Interviewer: How does a nanobody grip a mostly helical surface where small alanines and larger oily side chains lie among polar groups? That is the problem posed by this site on a DUF3846 domain-containing protein from Actinomycetes.

The target sequence: MTTTTRLAVKVTPDGRTERLDLGADAYPVLSGAVEGLIEPVTLTADLEFYVNEDGWAQFGGAHRNPTAEAAQWAILGGANLIVGPAVFTGGLDEEGETLGLSEEHAQQIEQLAAAVRGAA

The starting nanobody: QLQLQESGPGLVKPSETLSLTCTVSGGSVNHILMFWSWIRQPPGKGLEWIGHIYSNLRTNYNPSLKNRVTISVDTSKNQFSLKLSSVTAADTAVYYCARTVPLFDHIFSRGQGTLVTVSS

Co-folded model of the target and the binder:
């Protein structure tokens, strides 16, 4: 059995990005990055992001995440408001475990965040 | 750095099909988080959105033009294209291709534009 790096990209409300390694157990990395209990938002079979499930209570409306909102719009044709940090990951395996991002998706997320940041 | 360049005939006869190609460099046309758009500006008028393509297969077109518009992507050439059928003199305009960010209608990278004249 081989272990591989599981890539995630954290995007903050101000549009900064950080690459994370989900490691063998993704939950502590995801929970730490969103600063609380996680809530998934599914975009495609191969792309999701996680946010703090209590984000409105913890961060408030002043800390909206326009990059995560734009990603929802690009894929789903509509967007819920997102507050706080968002951590993008791949999809789920057959066991329900979080998969890492492809390099292509990671770069596209970083490019989106940069474009949104340039507009703000 | 992303660059967009329009190409195609500058003169099209009435009732024929206007066909333009946008060549993308410094980035991939196969981007699932951004829109690839066509915009035009008739002489003496403001910009008019023609349509966009995203997720490689999904399109939205200006309702006033939608029966005449086709937008498509050629990933092998890193290009996207516009076809506008049954043209009249009212379709004379400067045509622009652009990469646009979802939810941010005013944020885009665009080409220099190409004048297309519809004339006998």
């Amino acid at each position: 059995m081989t272990t591989t790096t599981r890539l995630a990209v954290k995007v903050t409300p101000d549009g900064r990005t950080e690459r994370l390694d989900l490691g063998a157990d993704a939950y502590p990395v995801l929970s730490g990055a969103v600063e609380g209990l996680i809530e998934p938002v599914t975009l495609t079979a191969d792309l999701e992001f996680y946010v703090n499930e209590d984000g409105w209570a913890q961060f408030g409306g002043a800390h909206r995440n326009p990059t995560a909102e734009a990603a929802q719009w690009a894929i789903l044709g509509g967007a819920n408001l997102i507050v706080g940090p968002a951590v993008f990951t791949g999809g789920l395996d057959e066991e329900g475990e979080t998969l890492g991002l492809s390099e292509e998706h990671a770069q596209q997320i970083e490019q989106l965040a940069a474009a949104v940041r340039g507009a703000a | 750095q992303l660059q967009l360049q329009e190409s195609g005939p500058g003169l099209v006869k009435p009732s024929e099909t206007l066909s333009l190609t946008c060549t993308v460099s410094g980035g991939s046309v196969n981007h699932i988080l951004m829109f690839w758009s066509w915009i035009r500006q008739p002489p003496g008028k403001g910009l008019e959105w023609i349509g966009h393509i995203y997720s490689n297969l999904r399109t939205n077109y200006n309702p006033s033009l939608k029966n005449r518009v086709t937008i498509s992507v050629d990933t092998s050439k890193n290009q996207f294209s516009l076809k506008l059928s049954s043209v009249t003199a009212a379709d004379t305009a400067v045509y622009y291709c652009a990469r646009t960010v979802p939810l941010f209608d005013h944020i885009f990278s665009r080409g220099q534009g190409t004048l297309v004249t519809v004339s006998s």

Designer: It has to cover the nonpolar surface without stranding polar groups away from water. Every structure and binding outcome here is a computed prediction, not a measurement. Numbering runs sequentially along each chain, with no antibody scheme, and mutations are always in the binder. Each step is compared with the baseline, the best design so far.

Interviewer: Would M34V+P102A tighten or loosen the grip on the target?

Designer: Loosen it greatly, by prediction. In the starting binder, M34 in CDR1 rests against target L112, and P102 in CDR3 covers target A70, W73 and A74. The variant cannot be placed reliably. Shrinking both side chains may remove support from two loops at once.

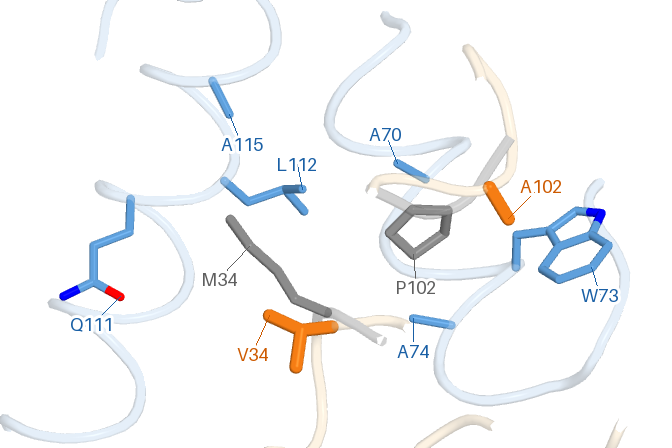
M34V+P102A near target W73, A74 and L112, with old side chains in gray, new ones in orange and target residues in blue. Each close-up shows one of several predicted models, with close polar atoms joined by dashes; the text goes by what most predictions agree on, which may be fewer bonds.

Interviewer: Should H106Y+F108D bind worse than the baseline?

Designer: No, it is predicted to bind better, and becomes the baseline. Neither old CDR3 residue has a steady contact, whereas Y106 lies over target G118 and A119, and D108 meets target A115. Such small target residues plausibly let a ring lie close to the helix, though the two mutations' contributions cannot be separated.

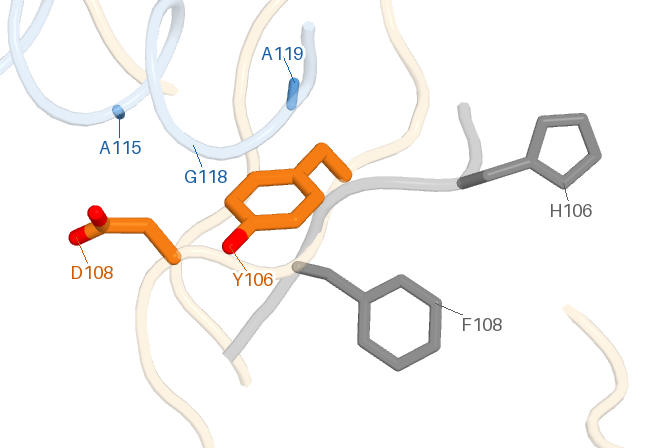
H106Y+F108D beside target A115, G118 and A119.

Interviewer: Is V101I+F104I something I'd regret ordering?

Designer: Probably; modelled binding gets worse. In CDR3, position 101 keeps target A115 and adds V116. Position 104 gives up target P66 and A119, retaining only V116. The two isoleucines may crowd the same spot.

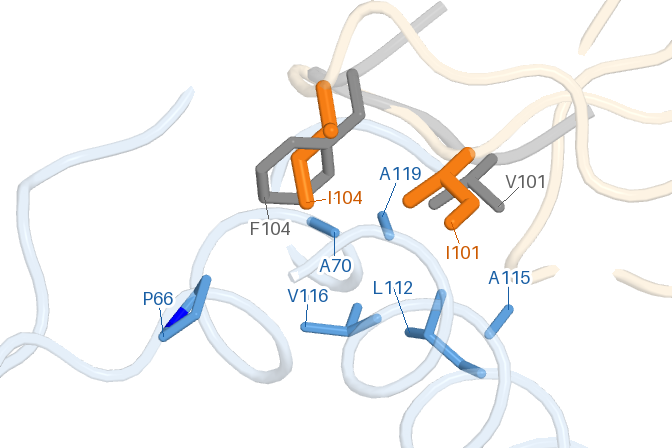
V101I+F104I with target P66, A115, V116 and A119.

Interviewer: Does F35L+L103Y strengthen binding?

Designer: Yes, in the prediction, so both carry forward. Position 35 in CDR1 lets go of target A74. In CDR3, L103 touches target E69, A70 and W73, while the tyrosine keeps only W73. Binder V101 also gains target L112. An aromatic neighbour may suit the tryptophan, but the contacts don't clearly explain the gain.

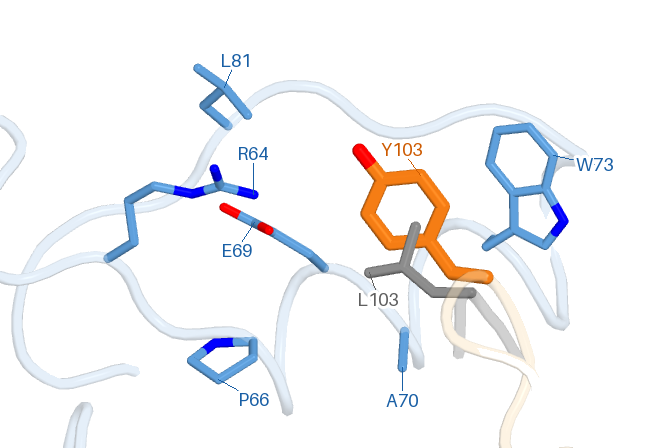
L103Y near target E69, A70 and W73.

Interviewer: Would H31N+F104I make the grip tighter or looser?

Designer: Neither, likely; predicted binding is about the same, and the baseline stands. In CDR1, asparagine reproduces histidine's contact with target Q108 and its hydrogen bond to target Q111, as an amide readily can. Position 104 trades target P66 and A70 for V116.

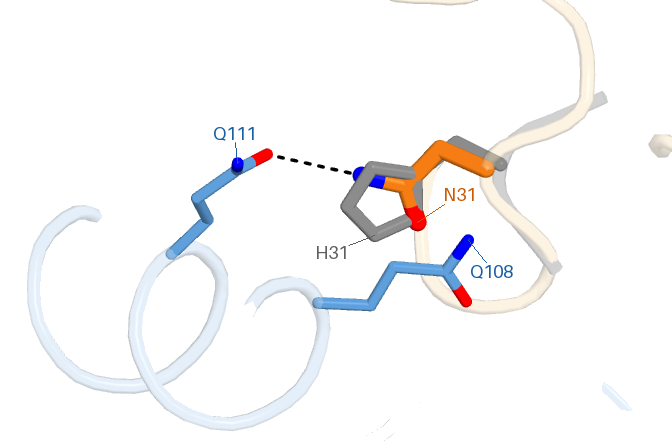
H31N beside target Q108 and Q111.

Interviewer: Should we expect I32T+Y54W to bind worse than the baseline?

Designer: Yes, it is predicted to be far worse. Position 32 in CDR1 leaves target H105 for I75 and hydrogen bonds to target Q108. In CDR2, W54 keeps the tyrosine's contact with target A74 and bonds to the backbone of target W73 and A74. These added contacts don't explain the loss, though hydrogen bonds must always repay the cost of displacing water.

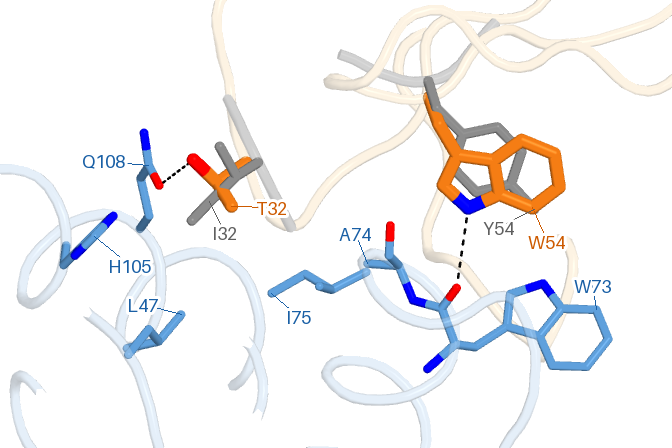
I32T+Y54W with target W73, A74, I75, H105 and Q108.

Interviewer: Would I regret ordering F104W+D108I?

Designer: Probably; computed binding is much worse. W104 holds target P66 but loses A70, and I108 touches target A115 just as the aspartate does. Binder V101 also loses target L112. The larger ring or the missing charge might unsettle CDR3, but the contact changes are modest for such a drop.

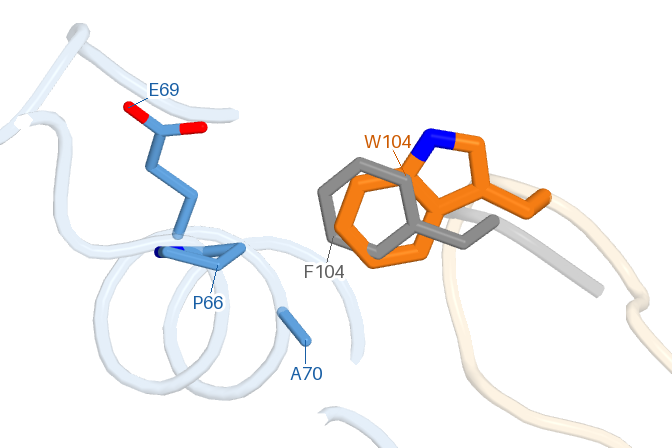
F104W near target P66, E69 and A70.

Interviewer: Does I32N alone strengthen binding?

Designer: No, predicted binding gets weaker. Isoleucine leans against target H105, whereas asparagine hydrogen bonds to it and also engages target Q108. Since this mutation is isolated, it suggests that nonpolar packing is worth more here than extra polar bonds.

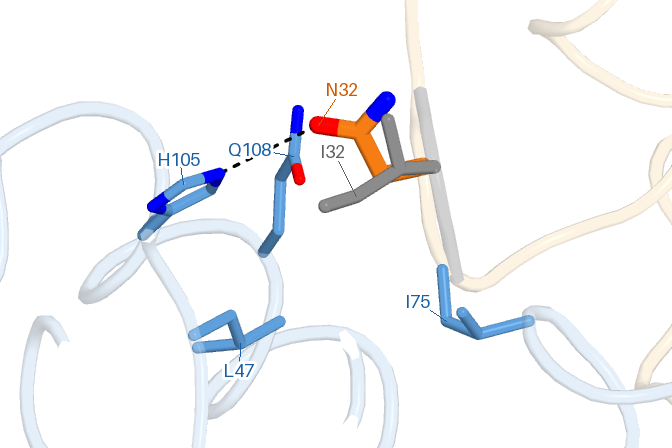
I32N among target L47, I75, H105 and Q108.

Interviewer: Would I32L+L57G tighten or loosen the hold?

Designer: Neither, by prediction, so neither mutation is kept. L32 preserves the contact with target H105, adds target I75 and bonds through its backbone to target Q108. Position 57 in CDR2 has no lasting contact either way. Leucine seems an adequate nonpolar substitute at 32.

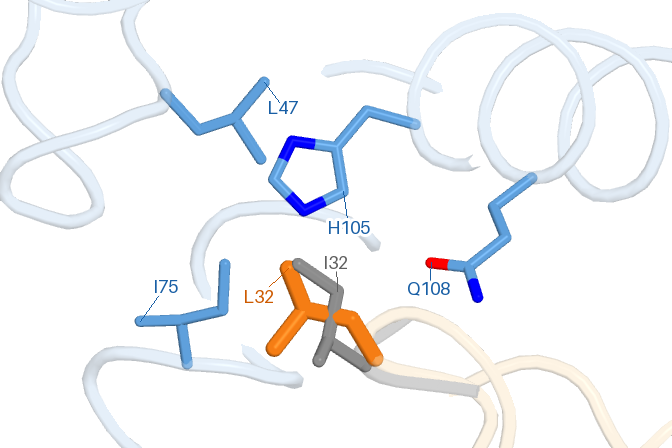
I32L among target L47, I75, H105 and Q108.

Interviewer: Should H31Y+L33Y+F104V fall below the baseline?

Designer: Yes, it is expected to bind worse. Y31 exchanges the hydrogen bond to target Q111 for one to the backbone of target Q108. Y33 occupies the leucine's site among target A71, I75, Q108, I109 and L112, while position 104 moves from target P66 and A70 to V116 and A119. That largely oily site at 33 may accommodate a bulky phenol poorly, but any of the mutations could be responsible.

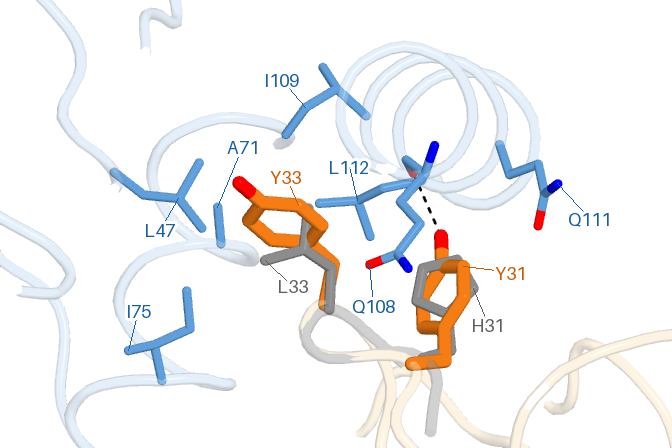
H31Y+L33Y with target A71, I75, Q108, I109, Q111 and L112.

Interviewer: Is L35A an order I'd regret?

Designer: No, it improves predicted binding and joins the baseline. Neither side chain steadily touches the target, but binder N56 and R58 gain hydrogen bonds to the backbone of target I75 and A74, respectively. Binder P102 also regains target A70. A smaller residue at 35 may let the neighbouring loops settle closer.

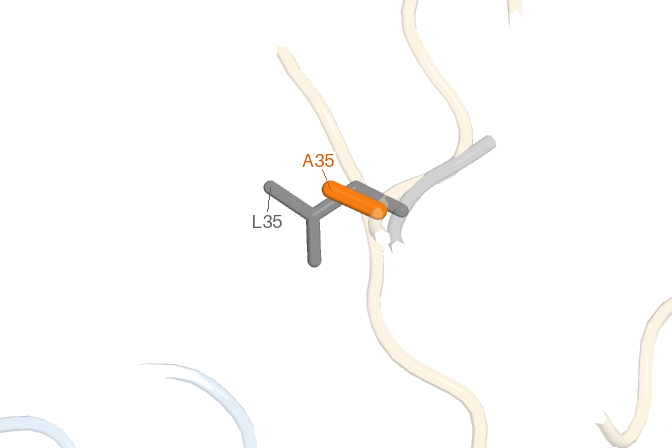
L35A, with no target residue close enough to be drawn.

Interviewer: Does R99N+V101I+Y106F make binding stronger?

Designer: No, modelled binding weakens. Within CDR3, position 99 loses a glancing contact with target Q111, I101 retains target L112 and A115, and F106 spreads from target A119 onto A115 and G118. Elsewhere, binder N56 loses its hydrogen bond and P102 slips off target A70 and A74, which may outweigh the gains.

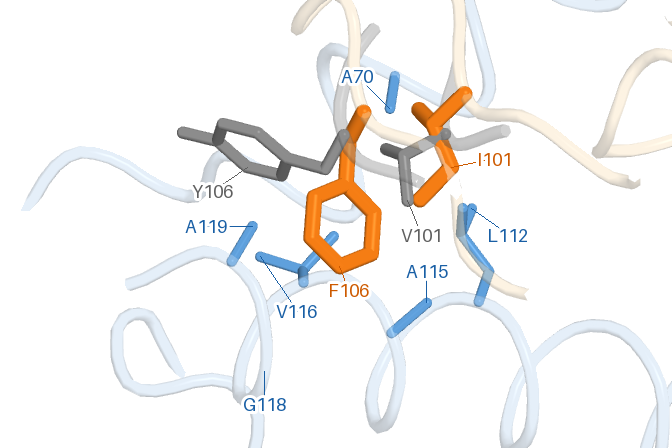
V101I+Y106F near target L112, A115, G118 and A119.

Interviewer: Would R99P tighten or loosen the grip?

Designer: Loosen it, the prediction says. Arginine only brushes target Q111, and proline makes no steady contact. Binder M34 also loses target Q111, and binder V101 loses target A115. Arginine may help organize the loops despite its faint direct contact.

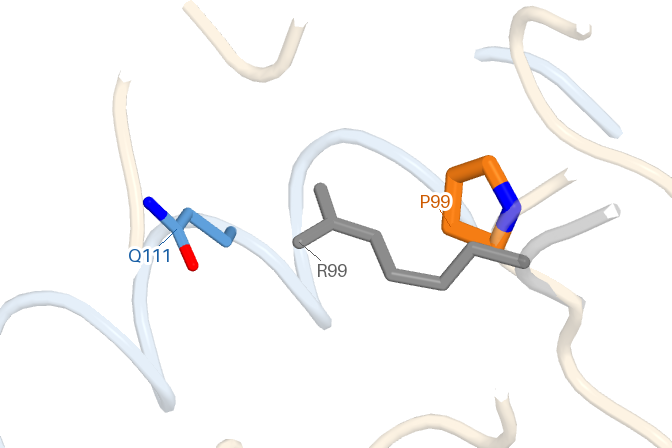
R99P beside target Q111.

Interviewer: Should the H31T+Y103R variant bind worse than the baseline?

Designer: Yes, it is computed to be worse. T31 hydrogen bonds to target Q108 but loses histidine's bond to target Q111. R103 keeps target W73 and forms a salt bridge with target E69, yet also approaches the positive target R64. Repulsion could offset that attraction, or the loss at 31 could matter more.

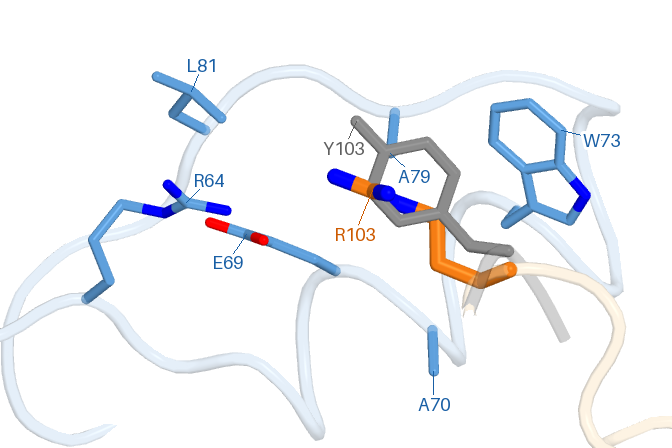
Y103R with target R64, E69, A70 and W73.

Interviewer: Would I be sorry to order I32D+M34N?

Designer: Probably; predicted binding is far worse. Binder I32 normally meets target H105, and M34 meets target Q111 and L112. The variant has no trustworthy bound arrangement, so its contacts are unknown. Aspartate and asparagine are presumably costly to strip of water where nonpolar side chains otherwise sit.

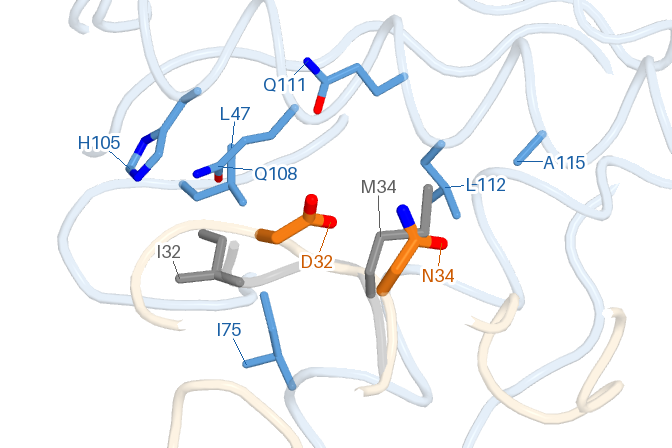
I32D+M34N laid onto the baseline's pose, near target H105, Q108, Q111 and L112.

Interviewer: Does I32L+M34Y+D108K strengthen binding?

Designer: No, it is expected to become much weaker. L32 still touches target H105, and K108 still touches target A115. Y34 replaces methionine's packing against target Q111 and L112 with a hydrogen bond to the Q111 backbone. Since leucine is tolerated at 32 in an earlier step, I suspect that lost packing or the charge reversal at binder position 108.

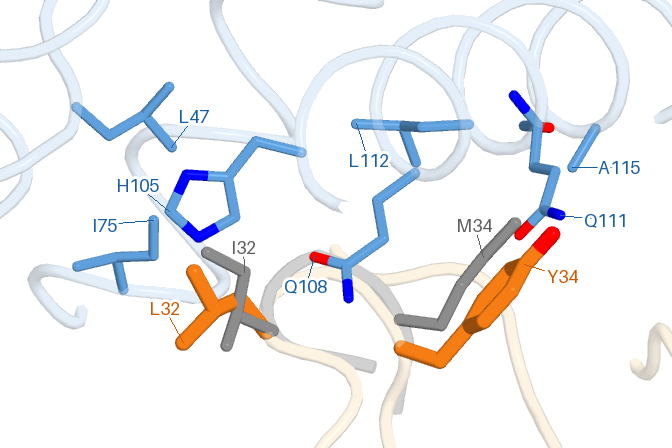
I32L+M34Y with target H105, Q111 and L112.

Interviewer: Would R99T+P102V give a tighter or looser hold?

Designer: Looser, as modelled. T99 gives up arginine's light touch on target Q111, and V102 keeps target W73 but loses A70 and A74. Proline's ring may help shape CDR3 against that helix, though no step changes it alone.

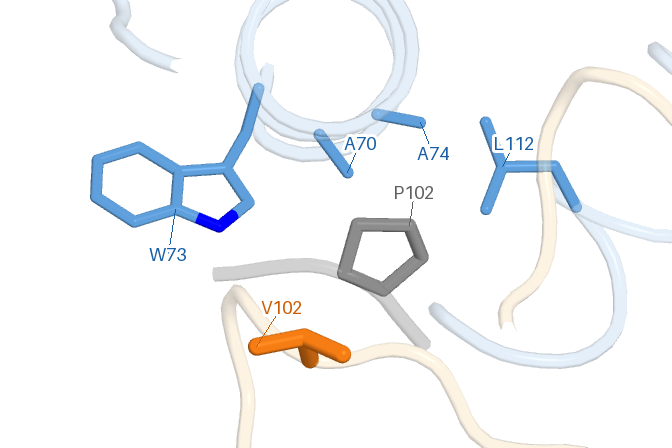
P102V near target A70, W73, A74 and L112.

Interviewer: Should Y54V+N60D+F104I bind worse than the baseline?

Designer: No, it is predicted to bind better, and all three are kept. V54 maintains the contact with target A74, and neighbouring binder S55 gains a hydrogen bond to that residue's backbone. Position 60 in CDR2 has no steady contact before or after. Position 104 moves from target P66 and A70 to V116. F104I also appears in a worse and an unchanged variant, so the gain may come from CDR2 or from the combination.

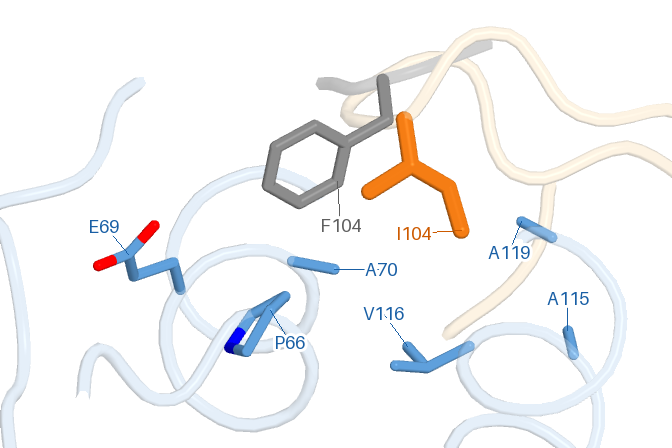
F104I with target P66, A70 and V116.

Interviewer: Which design comes out best overall?

Designer: That last variant, which is predicted to bind far better than the start and has a confidently modelled interface. Relative to the start, it carries F35A+Y54V+N60D+L103Y+F104I+H106Y+F108D.

Its sequence: QLQLQESGPGLVKPSETLSLTCTVSGGSVNHILMAWSWIRQPPGKGLEWIGHIVSNLRTDYNPSLKNRVTISVDTSKNQFSLKLSSVTAADTAVYYCARTVPYIDYIDSRGQGTLVTVSS

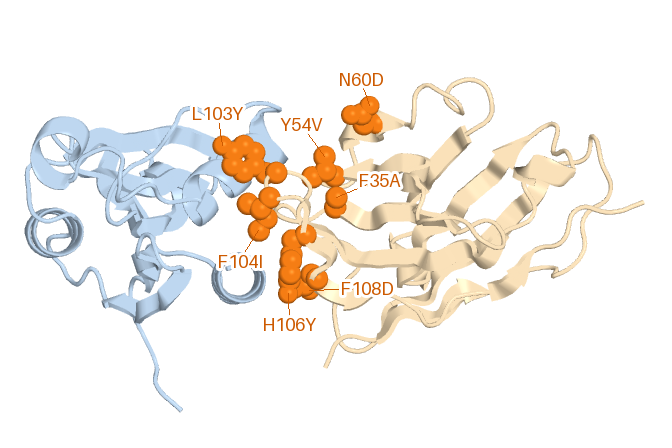
The whole final complex, with the target in pale blue, the binder in pale orange and side chains that differ from the start as orange spheres.

Interviewer: So what does this target want from a binder?

Designer: The predictions favor a nonpolar run in CDR1: isoleucine or leucine at 32 against target H105, L33 among target A71, I75, I109 and L112, and M34 over target L112. Beside these, histidine or asparagine at 31 supplies a hydrogen bond to target Q111. A small residue is preferred at 35, with CDR2 hydrogen bonding to the target backbone around A74.

In CDR3, they favor V101 on target L112, P102 and Y103 against target W73, a nonpolar residue at 104, and Y106 over target G118 and A119. Binder R99 and D108 look worth keeping despite little direct contact, though much of this evidence comes from combined mutations.

They disfavor polar replacements at 32 and losing arginine at 99. Less certainly, they disfavor tyrosine at 33 or 34, tryptophan at 54 or 104, and positive charge at binder positions 103 or 108. Several variants gain hydrogen bonds and still fare worse, so the predictions favor preserving the nonpolar fit before adding polar contacts.